A tryptophan just ahead of the CGPC active-site motif is the landmark of the surface that this antibody Fv faces on bacterial thioredoxin. All structures and outcomes here are computed predictions, with no binding measurements behind them.

Target sequence: MASVTAVGDDSFEQEVLQSSTPVLIDFWAPWCGPCRAIAPVVQEIAQDYAGKLKVLKMNVDDNPRTPSRYGVRGIPNLIIFHGGQVKEQIVGAVPKAQLVKAIDQVVNGNA

Starting design: VH: QVQLVQSGAEVKKPGASVKVSCKAFGYTFTDYSIHWVRQAPGQGLEWVGWISPIDGETNYAQKFQGRVTMTRDTSISTAYMELSRLRSDDTAVYYCARRRGPFNQGFIWGQGTMVTVSS VL: DIQMTQSPSSVSASVGDRVTIACRASESIEDFLNWYQQRPGKAPQLLIYAASSLASGVPSRFSGSGSGTDFTLTINSLQPEDFATYYCQQDYKRPLTFGGGTKLEIK

Structure prediction before any mutation:
Amino acid sequence: MASVTAVGDDSFEQEVLQSSTPVLIDFWAPWCGPCRAIAPVVQEIAQDYAGKLKVLKMNVDDNPRTPSRYGVRGIPNLIIFHGGQVKEQIVGAVPKAQLVKAIDQVVNGNA
Amino acid sequence: QVQLVQSGAEVKKPGASVKVSCKAFGYTFTDYSIHWVRQAPGQGLEWVGWISPIDGETNYAQKFQGRVTMTRDTSISTAYMELSRLRSDDTAVYYCARRRGPFNQGFIWGQGTMVTVSS
Amino acid sequence: DIQMTQSPSSVSASVGDRVTIACRASESIEDFLNWYQQRPGKAPQLLIYAASSLASGVPSRFSGSGSGTDFTLTINSLQPEDFATYYCQQDYKRPLTFGGGTKLEIK
């Protein structure tokens, strides 16, 4: 349950836009060293926020449409969705504390 | 320099299977998915599917579902496509390909493998 | 599946001519269109990606235009090496699909 699962262009609307919980999506590719460096942090977040946040990843090479739609022009790029809308976007590899701050603004701000 | 090198031409009878290989050079094999595309003689190009070499996940065009199997061996940087229950209309050149780079930049192609299915 | 329709299926032209090849998608593919050149017995080679972006090493006499459903490849001042078959390909959704090809022949 507390794992980062894959999402693609074909499943994006159902898994992200129609989600009742906030969604963090990690845009990545295998060739991206910084993406691999933050992957353990993203996995920790998936465990820490189980039940509060859906954590997904999208390979930008295999799924070119969604990155283009949301202006993703470089990776790593993380976007937080809630209610079908972009709430936060984090460009580049950042410390866990910065990700947690952005996530909490969406998850806790829903009160 | 990125290069995809494919196995040699094959002649098969109807009902047999064929396994085509695609060896990657000049990049880290697990960095990019391998796509397979075929071209019947004098015809256009048809996408068969792809495999992610990092986890082995596959996606096949519906026309080939149930007859195609894509695998890889990361230790030798090689992807494979196996097509079973061959028919004469499976006669084609089979290409492997990978994306040139991120964000909609087209494909780099292998040299192709001719598969001929005749009785 | 997204159908890609190319026209014409063949064209005869002389060195120095200007040739235009059309490609139509059955639904919007935005700018997710690639153009390939294929010489006899060879693999396709990328000319244009993202509808209008020239691939590295491709001569500037090649250009692409269009978005949505209607796309054009233009070759200005044909050279002997340009006589080949040209394919459009959508990269918008799976299955990836190709136009039927346009064979460019020397007149």
């Amino acid at each position: 349950m507390a794992s980062v699962t894959a999402v693609g262009d074909d499943s994006f609307e159902q898994e992200v836009l129609q989600s009742s919980t906030p969604v963090l999506i990690d845009f990545w590719a295998p060739w991206c060293g910084p993406c691999r460096a933050i992957a353990p942090v993203v996995q920790e977040i998936a465990q820490d926020y189980a039940g509060k946040l859906k954590v997904l990843k999208m390979n930008v090479d295999d799924n070119p449409r969604t990155p283009s739609r949301y202006g993703v022009r470089g990776i790593p790029n993380l976007i937080i969705f809630h209610g079908g809308q972009v709430k936060e976007q984090i460009v580049g590899a950042v410390p866990k504390a910065q990700l947690v701050k952005a996530i909490d603004q969406v998850v806790n701000g829903n009160a | 320099q990125v290069q995809l090198v494919q196995s040699g031409a094959e002649v098969k009878k109807p009902g047999a299977s064929v396994k085509v290989s695609c060896k990657a050079f000049g990049y880290t094999f697990t960095d990019y998915s391998i796509h397979w595309v075929r071209q019947a003689p004098g015809q256009g190009l048809e996408w068969v599917g792809w495999i992610s070499p990092i986890d082995g996940e596959t996606n096949y065009a519906q026309k080939f579902q149930g007859r195609v199997t894509m695998t890889r061996d990361t230790s030798i940087s090689t992807a494979y496509m196996e097509l079973s229950r061959l028919r004469s209309d499976d006669t084609a050149v089979y290409y492997c390909a990978r994306r040139r780079g991120p964000f909609n930049q087209g494909f780099i192609w292998g040299q192709g493998t001719m598969v001929t299915v005749s009785s | 599946d997204i159908q890609m329709t190319q026209s014409p299926s063949s064209v005869s032209a002389s060195v120095g001519d200007r040739v235009t090849i059309a490609c139509r998608a059955s639904e919007s593919i935005e700018d997710f269109l690639n153009w390939y050149q294929q010489r006899p017995g060879k693999a396709p080679q990328l000319l244009i990606y993202a509808a209008s972006s020239l691939a590295s090493g491709v001569p500037s006499r090649f250009s692409g235009s269009g978005s949505g459903t209607d796309f054009t490849l233009t070759i200005n001042s044909l050279q002997p090496e340009d006589f080949a078959t040209y394919y459009c390909q959508q990269d918008y959704k799976r299955p990836l699909t190709f136009g039927g090809g346009t064979k460019l022949e020397i007149k």

Binder residues are marked HC (heavy chain) or LC (light chain) and numbered sequentially along each chain; residues without a chain label belong to the target. Initially, HC D31, HC Y32 and HC P102 surround the tryptophan, W31, while HC F103 rests against V60, P67 and V72 through G74. Polar side chains meet D61 and D62, and two LC aromatics cover P64 and R65. Each mutant is made from the working design, the best so far, and compared with it.

## Mutant 1: LC D91L

LC D91L, in CDR-L3, is predicted to leave stability about unchanged and is not kept. Aspartate and leucine both only graze P64, which suggests that the charge matters little here.

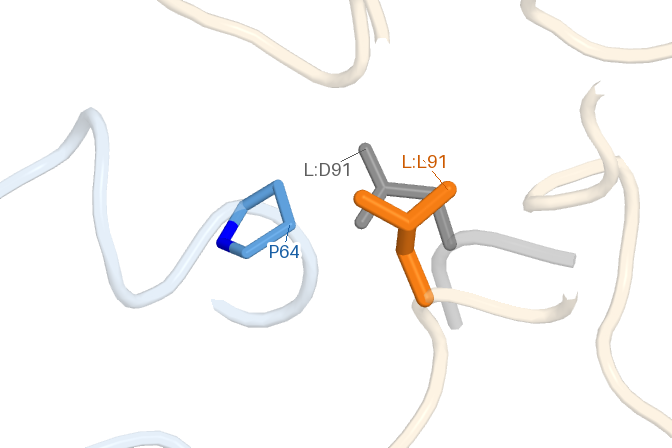
LC D91L beside P64, with the old side chain gray, the new one orange and target residues blue. Each close-up shows one of several predicted models, with close polar atoms joined by dashes; the discussion ignores those that don't recur across predictions.

## Mutant 2: HC S52Q

HC S52Q, in CDR-H2, is predicted to stabilize the complex and enters the working design. Serine has no lasting target contact, whereas the longer glutamine lies against W28 and hydrogen-bonds to N59.

Nearby, HC I54 meets P30, and D62 gains a hydrogen bond from HC H35 and a salt bridge from HC R99. Packing is lost between HC W50 and D62, and from HC Y32 and HC R99 to D61. The benefit may reflect both the added reach and this rearrangement.

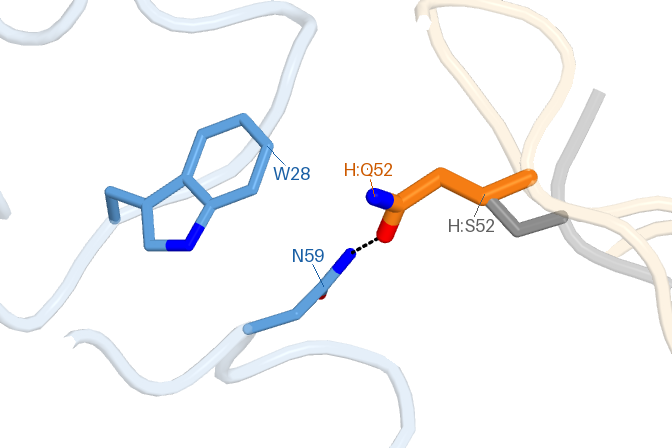
HC S52Q with target W28 and N59.

## Mutant 3: HC R99G

HC R99G, in CDR-H3, is predicted to destabilize the complex severely. Arginine hydrogen-bonds to the D61 backbone and forms a salt bridge with D62. Glycine has no side chain for either role, and the mutant cannot be placed reliably on the target.

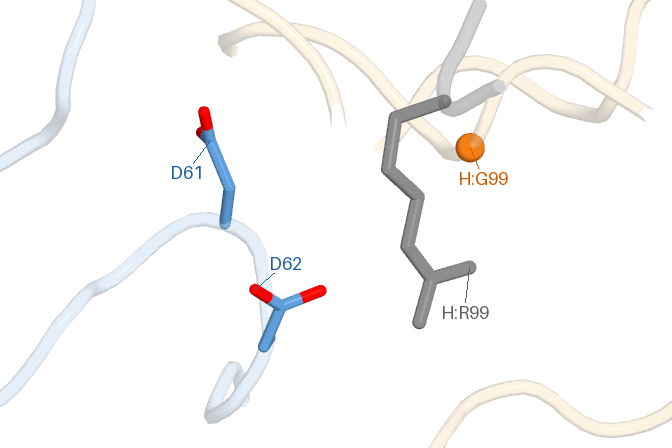
HC R99G with target D61 and D62.

## Mutant 4: LC Y92F

The CDR-L3 substitution LC Y92F gives a less stable predicted complex. Both residues lie against R65 and hydrogen-bond to it through their backbone, so the contacts do not explain the cost of removing the hydroxyl.

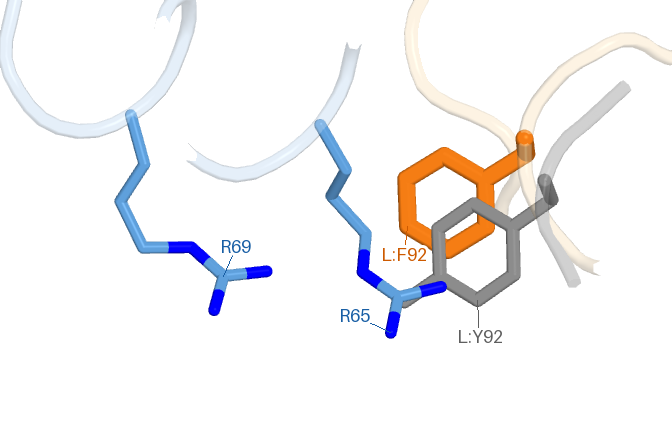
LC Y92F with target R65 and R69.

## Mutant 5: HC N104K

For HC N104K, in CDR-H3, the prediction is destabilization. Asparagine sits against P64, while lysine only brushes P64 and S68. HC R99 regains packing against D61, but the backbone hydrogen bond that HC F103 makes to D61 in the working design disappears. The longer side chain may fit this loop poorly.

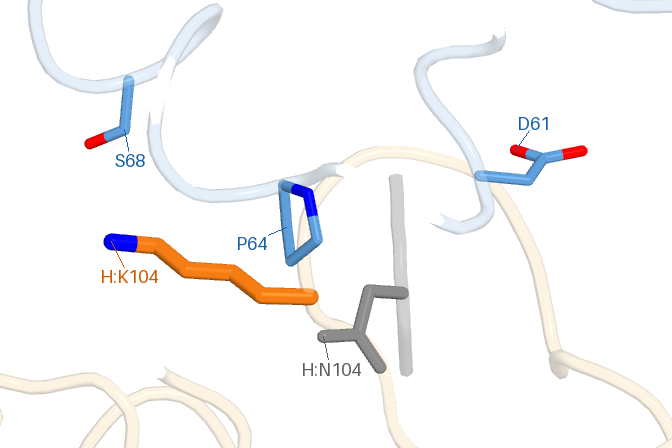
HC N104K with target D61, P64 and S68.

## Mutant 6: HC R99E

The charge reversal HC R99E is predicted to be strongly destabilizing. No reliable binding arrangement emerges. Glutamate would put a negative charge where arginine engages D61 and D62, so repulsion is plausible, although the glycine result suggests that losing arginine is costly in itself.

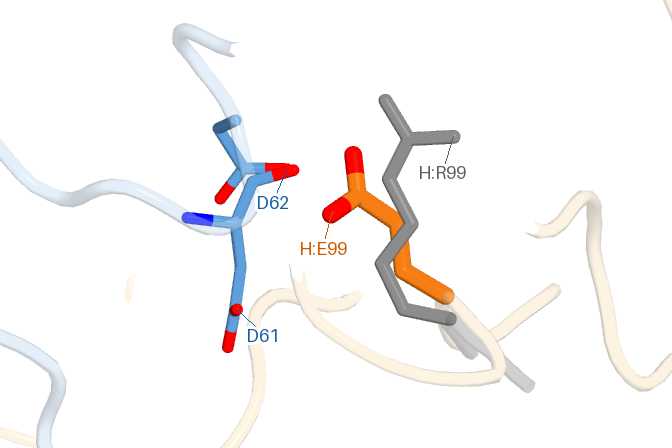
HC R99E laid onto the earlier design's pose, with target D61 and D62.

## Mutant 7: HC I54Y

HC I54Y, in CDR-H2, is predicted to stabilize the complex and joins HC S52Q in the working design. Isoleucine contacts only P30, whereas tyrosine spans W28, P30 and R36. A broad ring probably suits this patch, since aromatics pair well with tryptophan, proline and arginine.

HC Y32 also regains contact with D61. HC Q52 moves its hydrogen bond from N59 to D62, and HC H35 loses its own bond to D62.

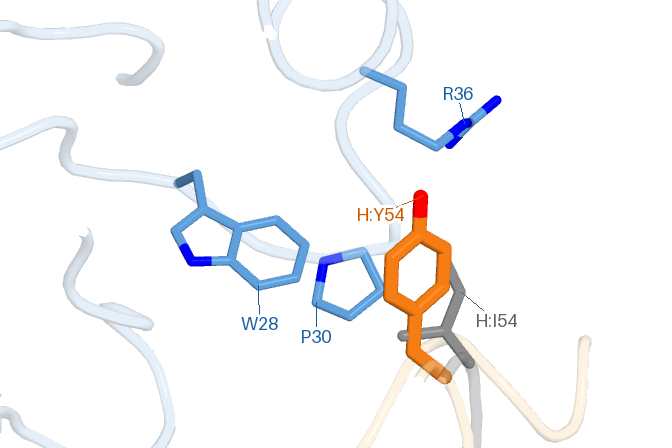
HC I54Y with target W28, P30 and R36.

## Mutant 8: HC N104I

HC N104I lowers the predicted stability. Isoleucine gives up asparagine's contact with P64 without finding another, and the HC F103 backbone bond to D61 is again lost. With both charged and hydrophobic replacements faring worse, the compact amide may help to position the loop.

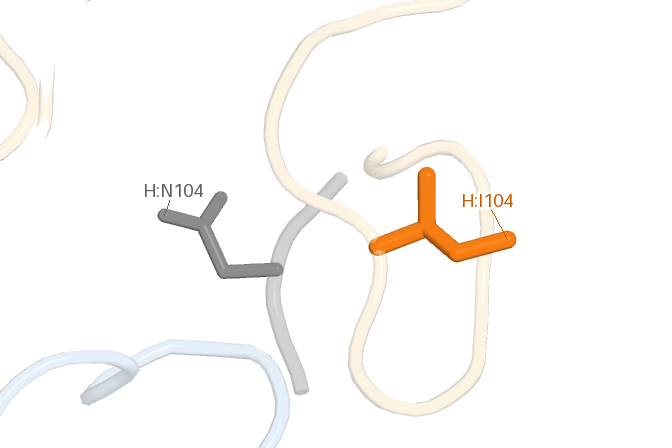
HC N104I with the old binder laid onto the new pose and no target residue close enough to draw.

## Mutant 9: HC Y54Q

A large destabilization is predicted for HC Y54Q. In place of tyrosine's packing against W28, P30 and R36, glutamine merely skims P30 and N59. The HC F103 backbone bond to D61 also goes. A flexible polar chain appears unable to replace the ring's flat surface.

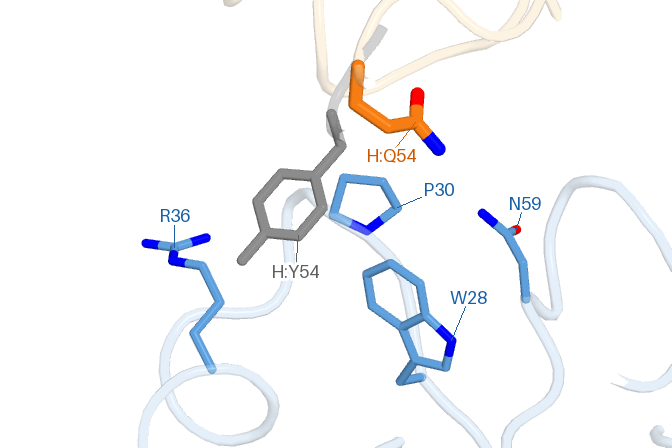
HC Y54Q with target W28, P30, R36 and N59.

## Mutant 10: LC D91N

LC D91N is essentially neutral in the prediction, and the working design keeps aspartate. Contact with P64 remains marginal, as with leucine, consistent with a position that contributes little to the interface.

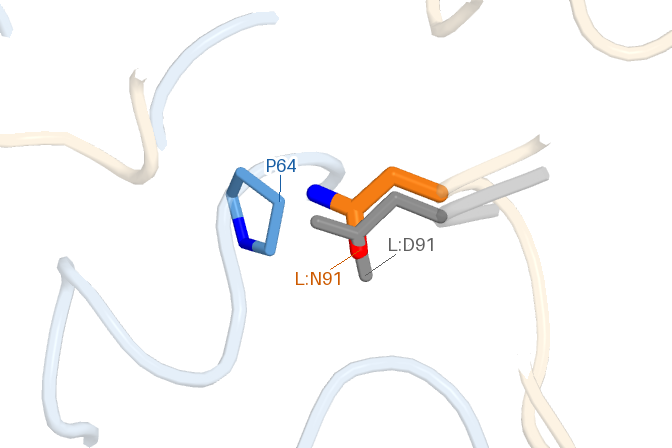
LC D91N with target P64.

## Mutant 11: HC Y54V

HC Y54V is predicted to destabilize the complex greatly. Valine keeps the P30 contact but reaches neither W28 nor R36. HC Q52 switches from D62 back to N59, HC H35 bonds to D62 again, and HC F103 loses V72. The resemblance to isoleucine suggests that hydrophobicity without breadth is insufficient.

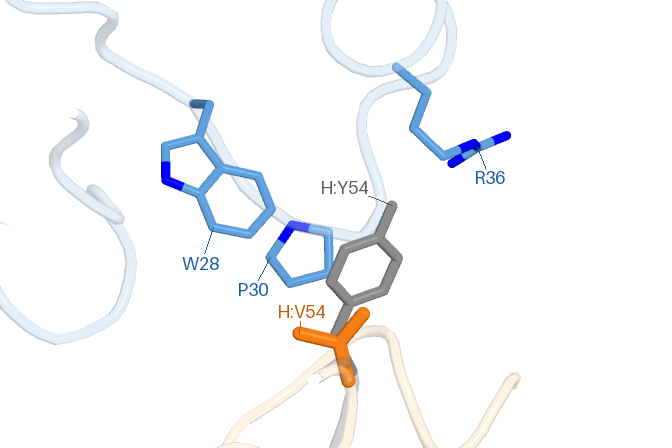
HC Y54V with target W28, P30 and R36.

## Mutant 12: LC R94V

With LC R94V, in CDR-L3, the complex is predicted to lose stability. Arginine hydrogen-bonds to the D62 backbone and, through its own backbone, to D10. Valine holds neither bond, probably in part because it lacks a long hydrogen-bonding side chain. LC F32 picks up S68, but the HC F103 bond to D61 is lost.

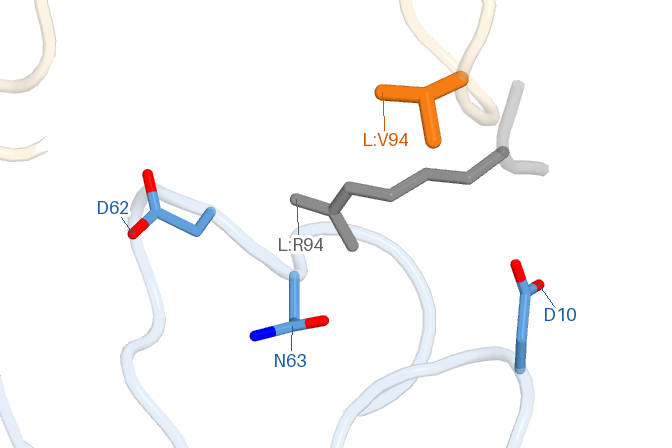
LC R94V with target D10, D62 and N63.

## Mutant 13: HC S33T

HC S33T, in CDR-H1, is predicted to destabilize the complex. Threonine retains serine's hydrogen bond to D62 and adds packing there, yet HC Y32 loses contact with D61 and HC F103 with V72. The extra methyl group may nudge its neighbours out of place.

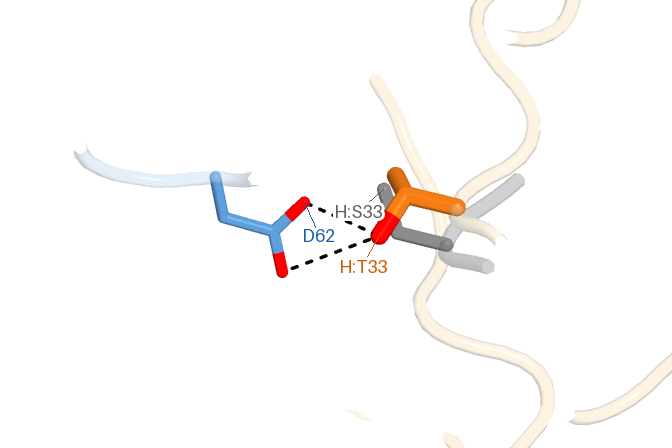
HC S33T with target D62.

## Mutant 14: LC R94L

LC R94L sharply reduces the predicted stability. Both of arginine's hydrogen bonds give way to a glancing contact with D10, and the HC F103 bond to D61 disappears. As with valine, a nonpolar residue seems ill suited here, though the contacts do not clearly explain leucine's larger penalty.

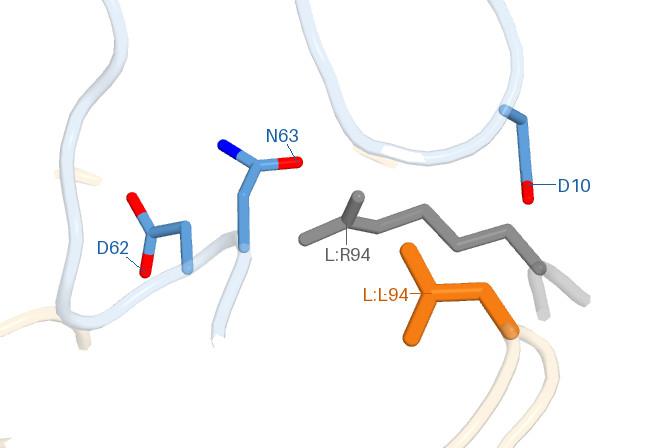
LC R94L with target D10, D62 and N63.

## Mutant 15: HC Y54F

HC Y54F makes no appreciable difference to predicted stability, so tyrosine stays. Phenylalanine preserves the packing against W28, P30 and R36. Together with the glutamine and valine results, this points to the ring as the useful feature, with the hydroxyl dispensable.

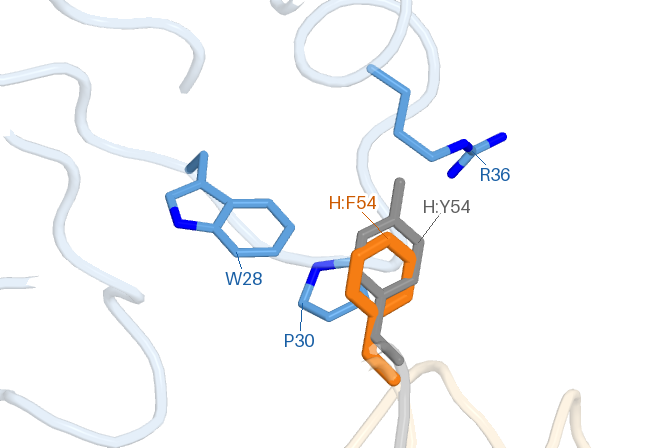
HC Y54F with target W28, P30 and R36.

## Mutant 16: HC D31V

HC D31V, in CDR-H1, is predicted to cause a major destabilization. Aspartate lies against target W31, while the valine mutant has no trustworthy placement. A polar residue may be needed here, but the one original contact does not account for so large an effect.

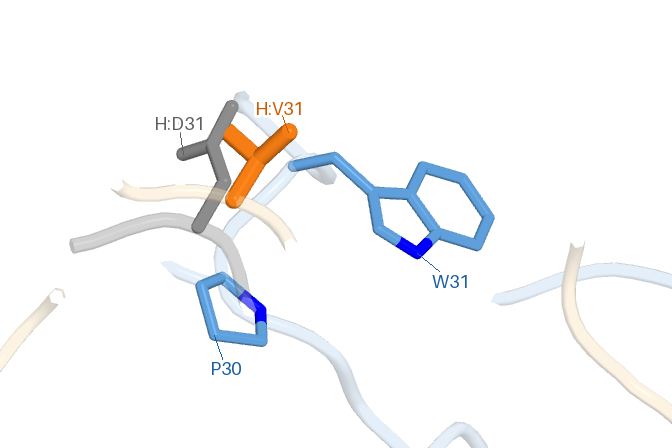
HC D31V with target P30 and W31.

## Mutant 17: HC D55P

The CDR-H2 substitution HC D55P is predicted to destabilize the complex severely. Aspartate only grazes K57, and proline has no persistent contact. However, the adjacent HC Y54 loses R36, and HC F103 loses its bond to D61. Proline's restricted backbone may distort the loop that presents the tyrosine.

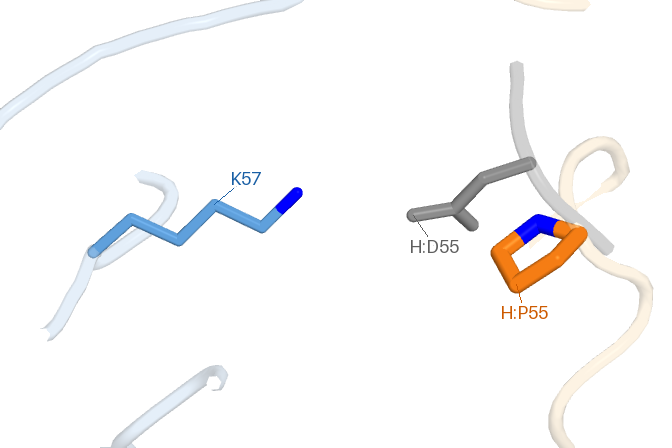
HC D55P with target K57.

## Mutant 18: HC E57F

HC E57F, also in CDR-H2, is predicted to destabilize the complex. Neither glutamate nor phenylalanine touches the target consistently, so the contacts leave this result unexplained.

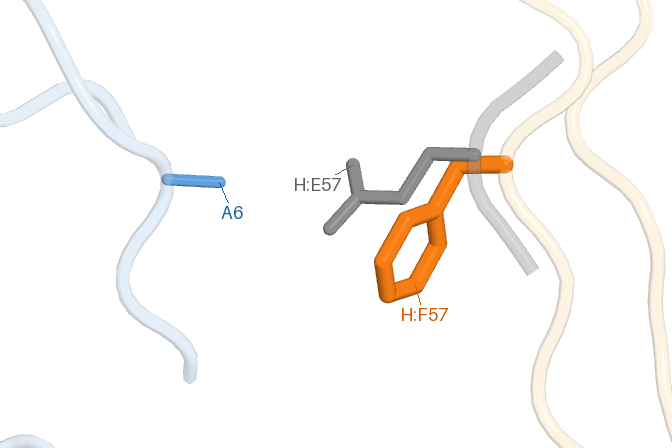
HC E57F with target A6.

## The final design

The best design overall is HC S52Q + HC I54Y. It is predicted to form a much more stable complex than the starting design, and its interface is modelled with confidence.

Final sequence: VH: QVQLVQSGAEVKKPGASVKVSCKAFGYTFTDYSIHWVRQAPGQGLEWVGWIQPYDGETNYAQKFQGRVTMTRDTSISTAYMELSRLRSDDTAVYYCARRRGPFNQGFIWGQGTMVTVSS VL: DIQMTQSPSSVSASVGDRVTIACRASESIEDFLNWYQQRPGKAPQLLIYAASSLASGVPSRFSGSGSGTDFTLTINSLQPEDFATYYCQQDYKRPLTFGGGTKLEIK

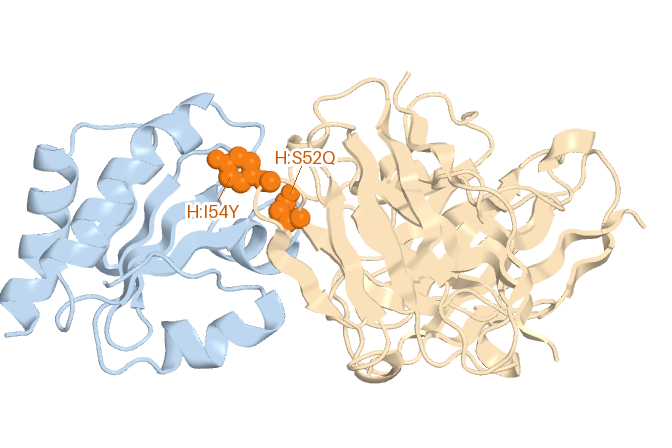
The final complex, with the target pale blue, the binder pale orange and the side chains of HC S52Q + HC I54Y as orange spheres.

## What the target wants from a binder

The predictions favor aromatic packing around a polar centre. HC 54 is best filled by tyrosine or phenylalanine, spanning W28, P30 and R36. HC F103 covers the patch around V60, P67 and V72, although no substitution tests it, and its backbone bond to D61 is missing in several destabilized mutants. HC D31, HC Y32 and HC P102 surround W31. LC F32 and LC Y92 lie against R65, with tyrosine preferred to phenylalanine at LC 92.

Around the acidic D61 and D62, the predictions favor hydrogen-bond donors: a small serine at HC 33, a longer glutamine at HC 52 and arginine at LC 94. Arginine is also strongly preferred to glycine or glutamate at HC 99, though it is not among the final model's main contacts. Asparagine suits HC 104 beside P64, while LC 91 tolerates both replacements tried.

The changes to avoid are removing either arginine, placing a nonaromatic residue at HC 54, adding bulk at HC 33 or HC 104, and introducing valine at HC 31, proline at HC 55 or phenylalanine at HC 57.